Substitutions in a nanobody against a RelE/ParE family toxin

The target, a type II toxin-antitoxin system toxin from the Bacteroidota/Chlorobiota group: MATIYWSDLAKKDYWNNIDYLLEEWTVVEASNFIERVDEYLNIISKKPKTFLNTKYKNVHAVPVIPQITLFYRIIDKKNIELVRFWNNAKNPNSFHF

The starting nanobody: QVQLQESGGGLVQAGGSLRLSCAASGRSSLPFSMGWFRQAPGKEREFVAAIRWTGGSTNYADSVKGRFTISRDNAKNTVYLQMNSLKPEDTAVYYCAADYFPGGYGDYDYWGQGTQVTVSS

Folding the sequences together gives this model.
Amino acid sequence: MATIYWSDLAKKDYWNNIDYLLEEWTVVEASNFIERVDEYLNIISKKPKTFLNTKYKNVHAVPVIPQITLFYRIIDKKNIELVRFWNNAKNPNSFHF
Amino acid sequence: QVQLQESGGGLVQAGGSLRLSCAASGRSSLPFSMGWFRQAPGKEREFVAAIRWTGGSTNYADSVKGRFTISRDNAKNTVYLQMNSLKPEDTAVYYCAADYFPGGYGDYDYWGQGTQVTVSS
Repeated sequence: MATIYWSDLAKKDYWNNIDYLLEEWTVVEASNFIERVDEYLNIISKKPKTFLNTKYKNVHAVPVIPQITLFYRIIDKKNIELVRFWNNAKNPNSFHF
Repeated sequence: QVQLQESGGGLVQAGGSLRLSCAASGRSSLPFSMGWFRQAPGKEREFVAAIRWTGGSTNYADSVKGRFTISRDNAKNTVYLQMNSLKPEDTAVYYCAADYFPGGYGDYDYWGQGTQVTVSS
């Protein structure tokens, strides 16, 4: 199983998205997001190539919930870095990693 | 900027009960897991109990199963440890800890200052 590393930006995104879900949706939706992240990280750690290959620097993408997409990079067979939790309500022109 | 504050420690006779509380403040974000650890003088810190914030699943050290119960109050961002049938070997400083990021398995990011529990014979 590969080790999951959280970048500082991914940690910030994650917290900001929980705040967004609590403010604009419900505590149930925020809790669902947390559960979905945990489930997807378990899948990614076992089978890193499972989700969409963006074709950019070994970055893959998966919608964790419809509103929020996780971007992660496969560093090597044993190491995965979480890069972004992108909120689809944000301006796509500000997306960077 | 999460701060964890334990309360409820004290001196109790063997066979007695205490309830520890740990309140999270600073940020209202939902943790992934919160738990309790303890450290007796001259010993390494050891795991006691943890609860997942979503789904509410719990995990206990073998030494406390059936005697201790962890629970939470999401509205107050507070976790509790109900300690029953206390034994002198439960004497320790009890620490609250919080893990905010899934997938890290046992990496607790935030820790309280600790509360003393003393169980007399």

The site is mostly helical, running over target residues Lys11 to Leu22 and Ala30 to Leu41, with Ile4 and Trp6 on a strand alongside. The nanobody starts out meeting it with Leu30 and Phe32 in CDR1, Thr54 in CDR2, and Tyr100, Phe101 and Pro102 in CDR3. Numbering is sequential along each chain, not an antibody scheme.

Nobody has measured binding here, so every structure and effect is a model's prediction. Each mutant is built on, and compared with, the best so far, which I call the working design. Substitutions are always in the nanobody.

In the first mutant, glutamate in place of Phe101 with isoleucine in place of Pro102 is predicted to lower binding sharply. Phe101 lies against the target's Trp6, Lys11, Tyr14 and Trp15. Pro102 touches target Trp6, Tyr14, Val37 and Asp38, and its backbone hydrogen-bonds to Trp6. The mutant cannot be placed reliably. A charge probably suits this aromatic patch poorly, though either substitution could be responsible.

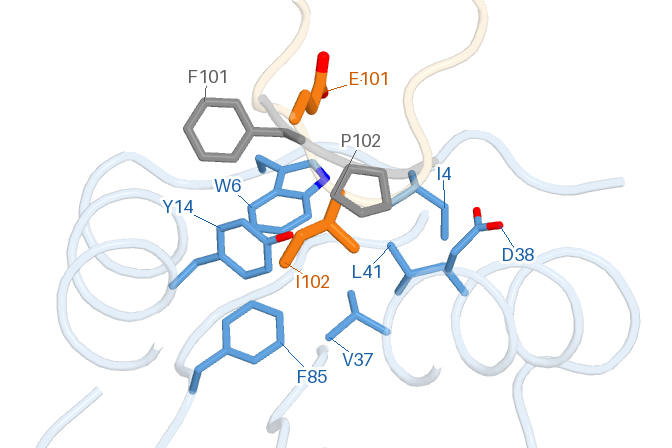
Glu101 and Ile102, overlaid on the earlier pose near target Trp6, Tyr14 and Val37, with old side chains gray, new ones orange and target residues blue. Only one of the repeated predictions is pictured each time, with dashes for its possible hydrogen bonds; some don't hold up in repeat predictions, and the text doesn't count them.

Next comes asparagine in place of Ser29 with phenylalanine in place of Tyr110, and predicted binding is on par with the working design. Neither residue at 29 makes a steady contact. Phe110 rests on the target's Trp15, which tyrosine only grazes, and the nanobody's Tyr105 gains a hydrogen bond to target Thr3, but these bring no net benefit.

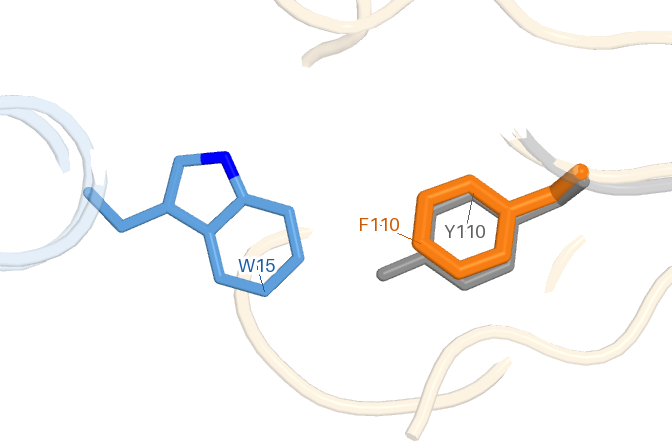
Phenylalanine in place of Tyr110, beside target Trp15.

The computed outcome of aspartate in place of Ser29 with tyrosine in place of Phe101 is a loss. Tyr101 keeps the ring's contacts and adds a hydrogen bond to the target's Trp15. Asp29, however, brings a negative charge close to target Asp19, so repulsion is a plausible cause.

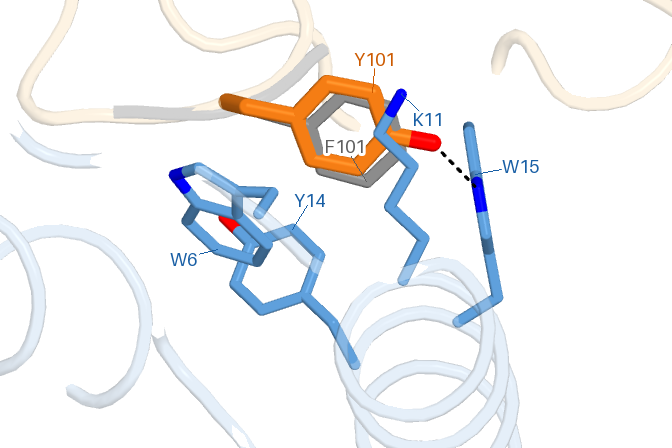
Tyrosine in place of Phe101, among target Trp6, Lys11, Tyr14 and Trp15.

It would seem that serine in place of Pro102 leaves predicted affinity far lower. The model no longer settles on a pose. Proline's ring probably both fills the space by the target's Trp6, Tyr14 and Val37 and holds the backbone ready for its hydrogen bond, and serine is poorly equipped for either job.

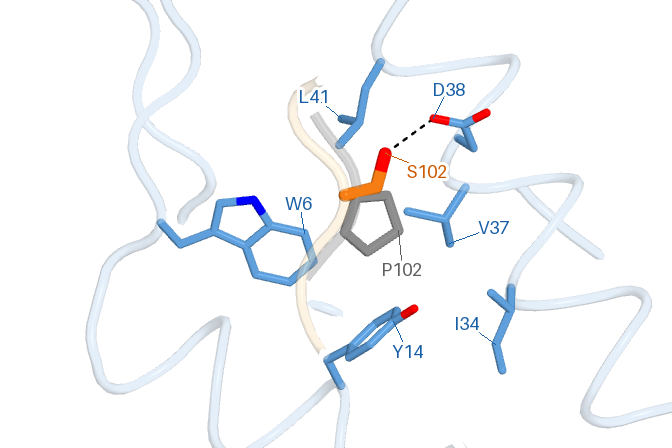
Serine in place of Pro102, near target Trp6, Tyr14, Val37 and Asp38.

Here tyrosine in place of Thr54 with tryptophan in place of Tyr100 lowers modelled binding greatly. Tyr54 keeps threonine's contacts with the target's Ser31 and Ile34 but loses Glu35, while Trp100 still meets target Trp15. The larger rings may fit badly, but the contacts alone do not explain so big a drop.

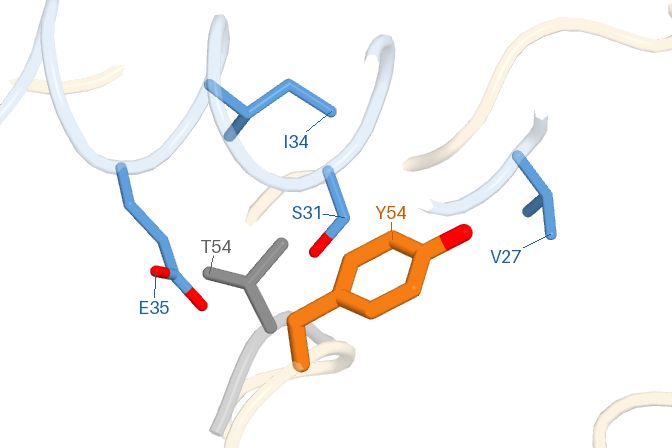
Tyrosine in place of Thr54, near target Ser31, Ile34 and Glu35.

The mutant with valine in place of Ser33 and isoleucine in place of Thr54 is predicted to bind more strongly, and becomes the working design. Ile54 covers the same target residues as threonine, Ser31, Ile34 and Glu35, and its greasier side chain may suit Ile34 better. Position 33 has no steady contact before or after, though valine could help by shaping the loop. The nanobody's Phe32 loses touch with target Ile34.

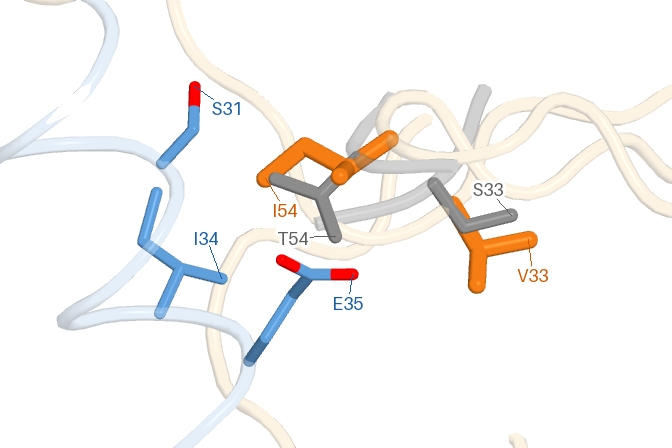
Valine in place of Ser33 and isoleucine in place of Thr54, with target Ser31, Ile34 and Glu35.

For phenylalanine in place of Leu30 with serine in place of Phe101, the predicted outcome is a heavy loss. Leu30 sits against the target's Ile34, and Phe101 covers the patch around target Tyr14. With one enlarged and the other stripped of its ring, no dependable pose emerges, and the blame cannot be divided.

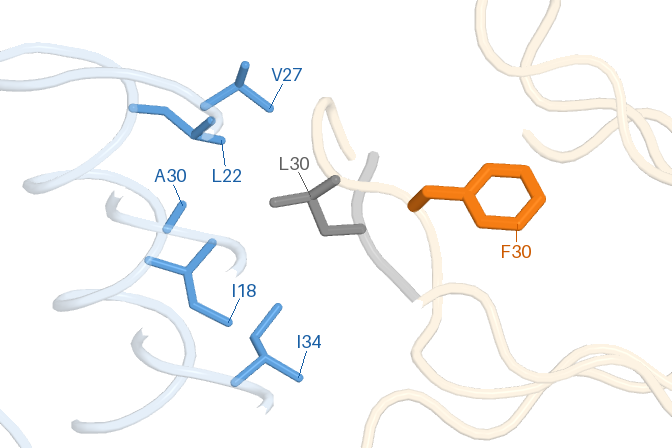
Phenylalanine in place of Leu30, overlaid on the earlier pose near target Ile18, Leu22 and Ile34.

Tyrosine in place of Phe101, now alone, seems to leave predicted affinity where it was. The ring keeps the same target neighbours, while the nanobody's Phe32 regains target Ile34 and its Tyr110 slips off target Trp15. Phenylalanine stays, but the tolerance for tyrosine points toward Asp29 as the trouble in the earlier pair.

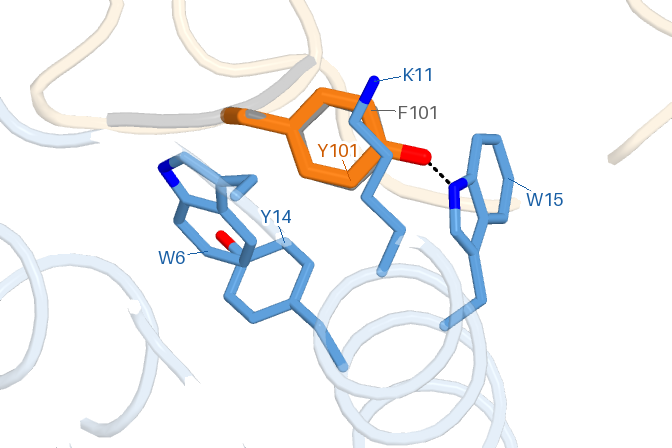
Tyrosine in place of Phe101, with target Trp6, Lys11, Tyr14 and Trp15.

Here alanine in place of Arg27 with threonine in place of Tyr105 cuts computed binding severely, leaving the pose uncertain. Arg27 only brushes the target's Trp15 and Asp19, and Tyr105 has no steady partner, so the contacts explain little. Losing a positive charge near Asp19 is one possibility.

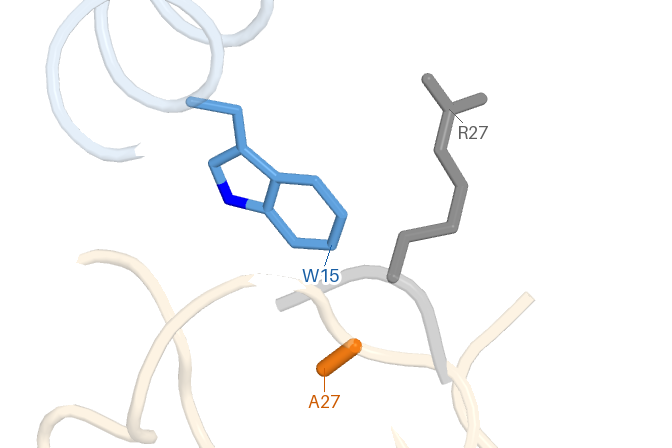
Alanine in place of Arg27, overlaid on the earlier pose beside target Trp15.

With arginine in place of Gly104, predicted binding is stronger, and this becomes the working design. Glycine makes no steady contact, whereas arginine lies against the target's Trp6, and the nanobody's Phe32 returns to target Ile34. Arginine's long chain and flat charged tip suit an aromatic ring, which apparently outweighs the like charge of target Lys11 nearby.

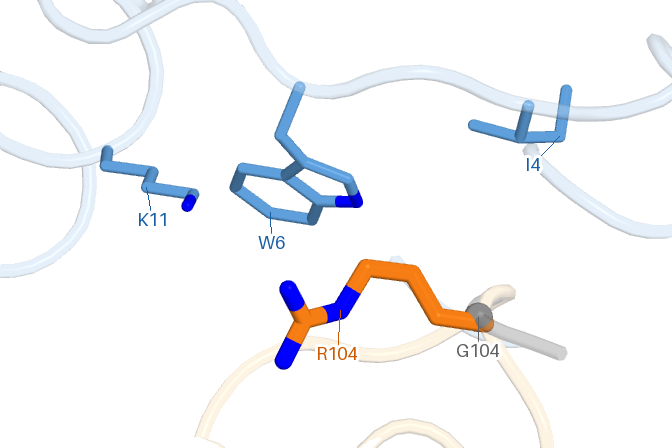
Arginine in place of Gly104, near target Ile4, Trp6 and Lys11.

The modelled result of serine in place of Arg52 with arginine in place of Pro102 is a large loss, with no trustworthy pose. Arg52 forms a salt bridge with the target's Asp38, which serine cannot do, and a long charged chain takes proline's spot by target Trp6. Either could be enough.

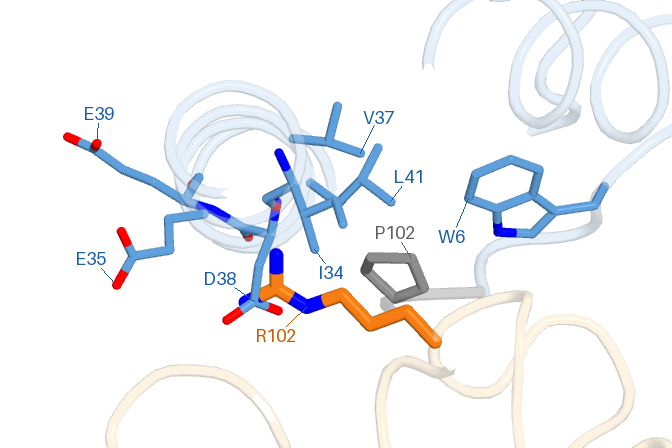
Arginine in place of Pro102, overlaid on the earlier pose near target Trp6, Val37, Asp38 and Leu41.

It would seem that methionine in place of Arg27 with serine in place of Gly103 leaves expected affinity much lower. In the working design, Arg27 now rests on the target's Trp15 and forms a salt bridge with Asp19, which uncharged methionine cannot keep. Gly103 skims target Ile4, Asp38 and Leu41, where a side chain might crowd. The mutant has no clear pose to tell these explanations apart.

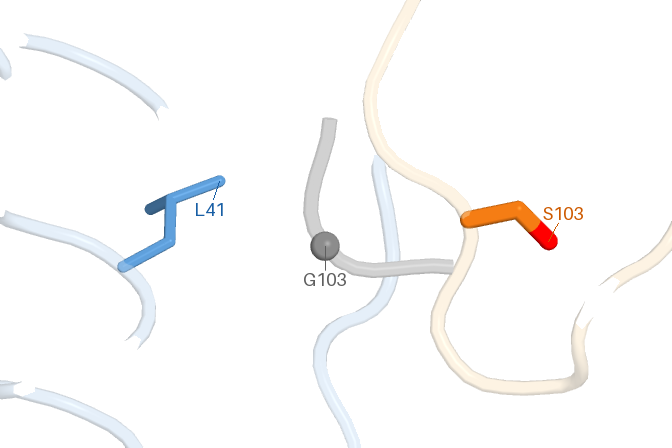
Serine in place of Gly103, overlaid on the earlier pose beside target Leu41.

Here leucine in place of Ser29 lowers predicted binding steeply, and the placement becomes unreliable. Ser29 at this stage hydrogen-bonds to the target's Asp19, which leucine's side chain cannot do. Given the asparagine and aspartate mutants, the position seems to prefer something small, polar and uncharged.

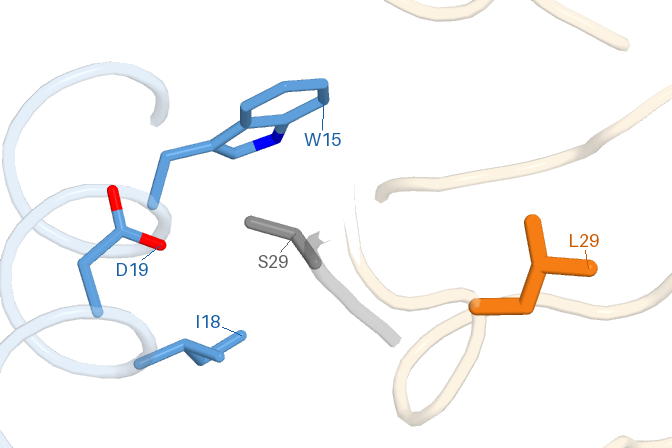
Leucine in place of Ser29, overlaid on the earlier pose near target Trp15, Ile18 and Asp19.

The mutant with isoleucine in place of Leu30 and glycine in place of Tyr105 binds more strongly in the model and becomes the working design. Leu30 touches the target's Ala30 and Ile34, while Ile30 reaches Ile18, Leu22 and Ile34, plausibly a better hydrophobic fit. Gly105 gives up the hydrogen bond that tyrosine has by now formed with target Asp38, and the nanobody's Ser29 settles against target Trp15. Neither substitution can be credited alone.

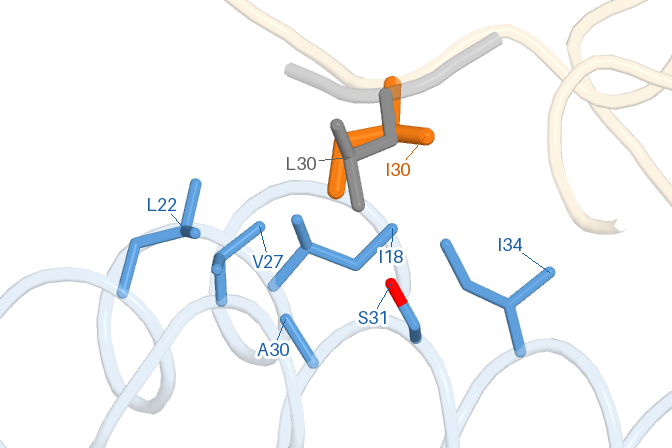
Isoleucine in place of Leu30, among target Ile18, Leu22, Ala30 and Ile34.

The predicted outcome of isoleucine in place of Arg52 is a major loss, with no settled pose. Isoleucine cannot form the salt bridge to the target's Asp38, and since nothing else is substituted, that charge pair looks important.

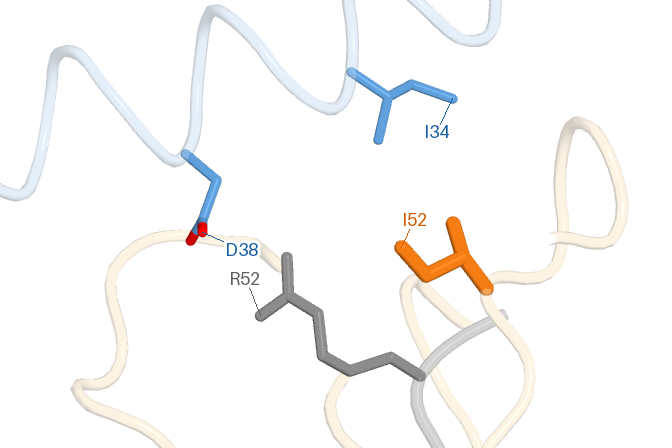
Isoleucine in place of Arg52, near target Ile34 and Asp38.

Tryptophan in place of Pro102 appears to leave modelled affinity far lower, and the nanobody cannot be positioned with any certainty. Tryptophan offers ample hydrophobic surface to the target's Trp6, Tyr14 and Val37, so the need is probably for proline's compact shape and constrained backbone.

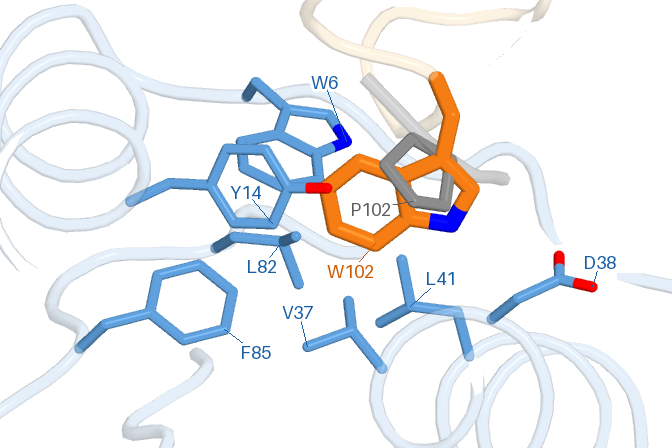
Tryptophan in place of Pro102, overlaid on the earlier pose near target Trp6, Tyr14, Val37 and Leu41.

Here phenylalanine in place of Tyr110, on its own, keeps predicted binding steady. Again a glancing touch on the target's Trp15 becomes a fuller contact without evident benefit, so tyrosine stays.

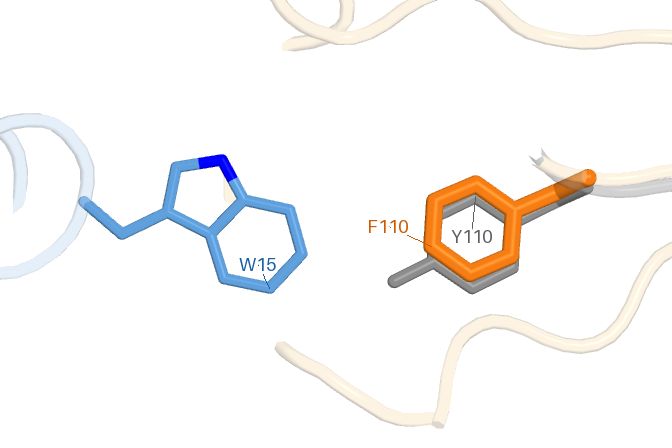
Phenylalanine in place of Tyr110, next to target Trp15.

With tyrosine in place of Phe32 and threonine in place of Ile54, computed binding is weaker than that of the working design. Tyr32 gains a hydrogen bond to the target's Asp38, but both positions lose contact with target Ile34. The new bond probably fails to repay that lost hydrophobic cover.

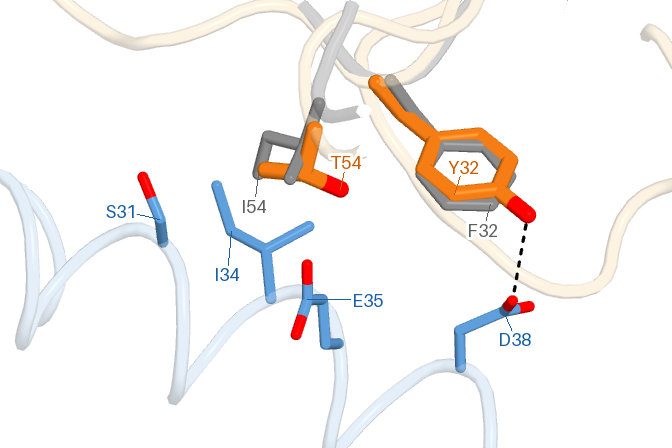
Tyrosine in place of Phe32 and threonine in place of Ile54, with target Ser31, Ile34, Glu35 and Asp38.

The best design overall carries Ile30, Val33, Ile54, Arg104 and Gly105. It has a confidently modelled interface and is predicted to bind far better than the start.

Its sequence: QVQLQESGGGLVQAGGSLRLSCAASGRSSIPFVMGWFRQAPGKEREFVAAIRWIGGSTNYADSVKGRFTISRDNAKNTVYLQMNSLKPEDTAVYYCAADYFPGRGGDYDYWGQGTQVTVSS

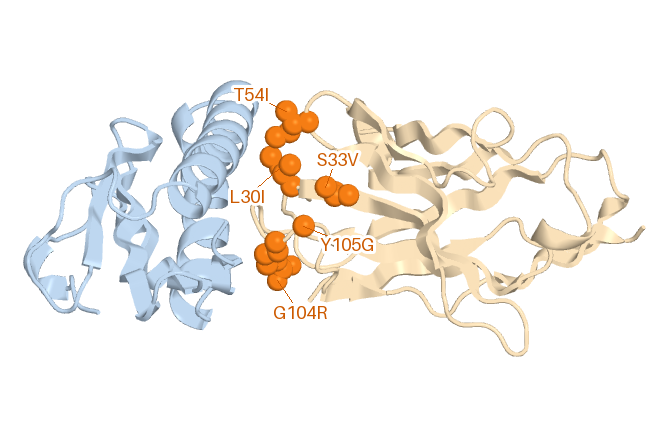
The whole final complex, with the target pale blue, the nanobody pale orange and side chains that differ from the start as orange spheres.

For this target, the predictions favor an aromatic ring at nanobody position 101, either phenylalanine or tyrosine, and proline at 102, together covering the target's Trp6 and Tyr14. Arg104 adds to the cover on Trp6, and Tyr100 rests on target Trp15. They also favor hydrophobic side chains around target Ile34, supplied by Ile30, Phe32 and Ile54, although these were only ever changed in pairs with other substitutions. The target's acids are best met by arginines, with Arg52 at Asp38 and, less certainly, Arg27 at Asp19.

The predictions argue against replacing Pro102 or Arg52, and against leucine or, probably, an acid at 29. Mutants that lose the ring at 101, add one at 30 or 54, or give Gly103 a side chain also fare badly, though always alongside a second substitution. Extra contact with target Trp15 from position 110 earns nothing in these models.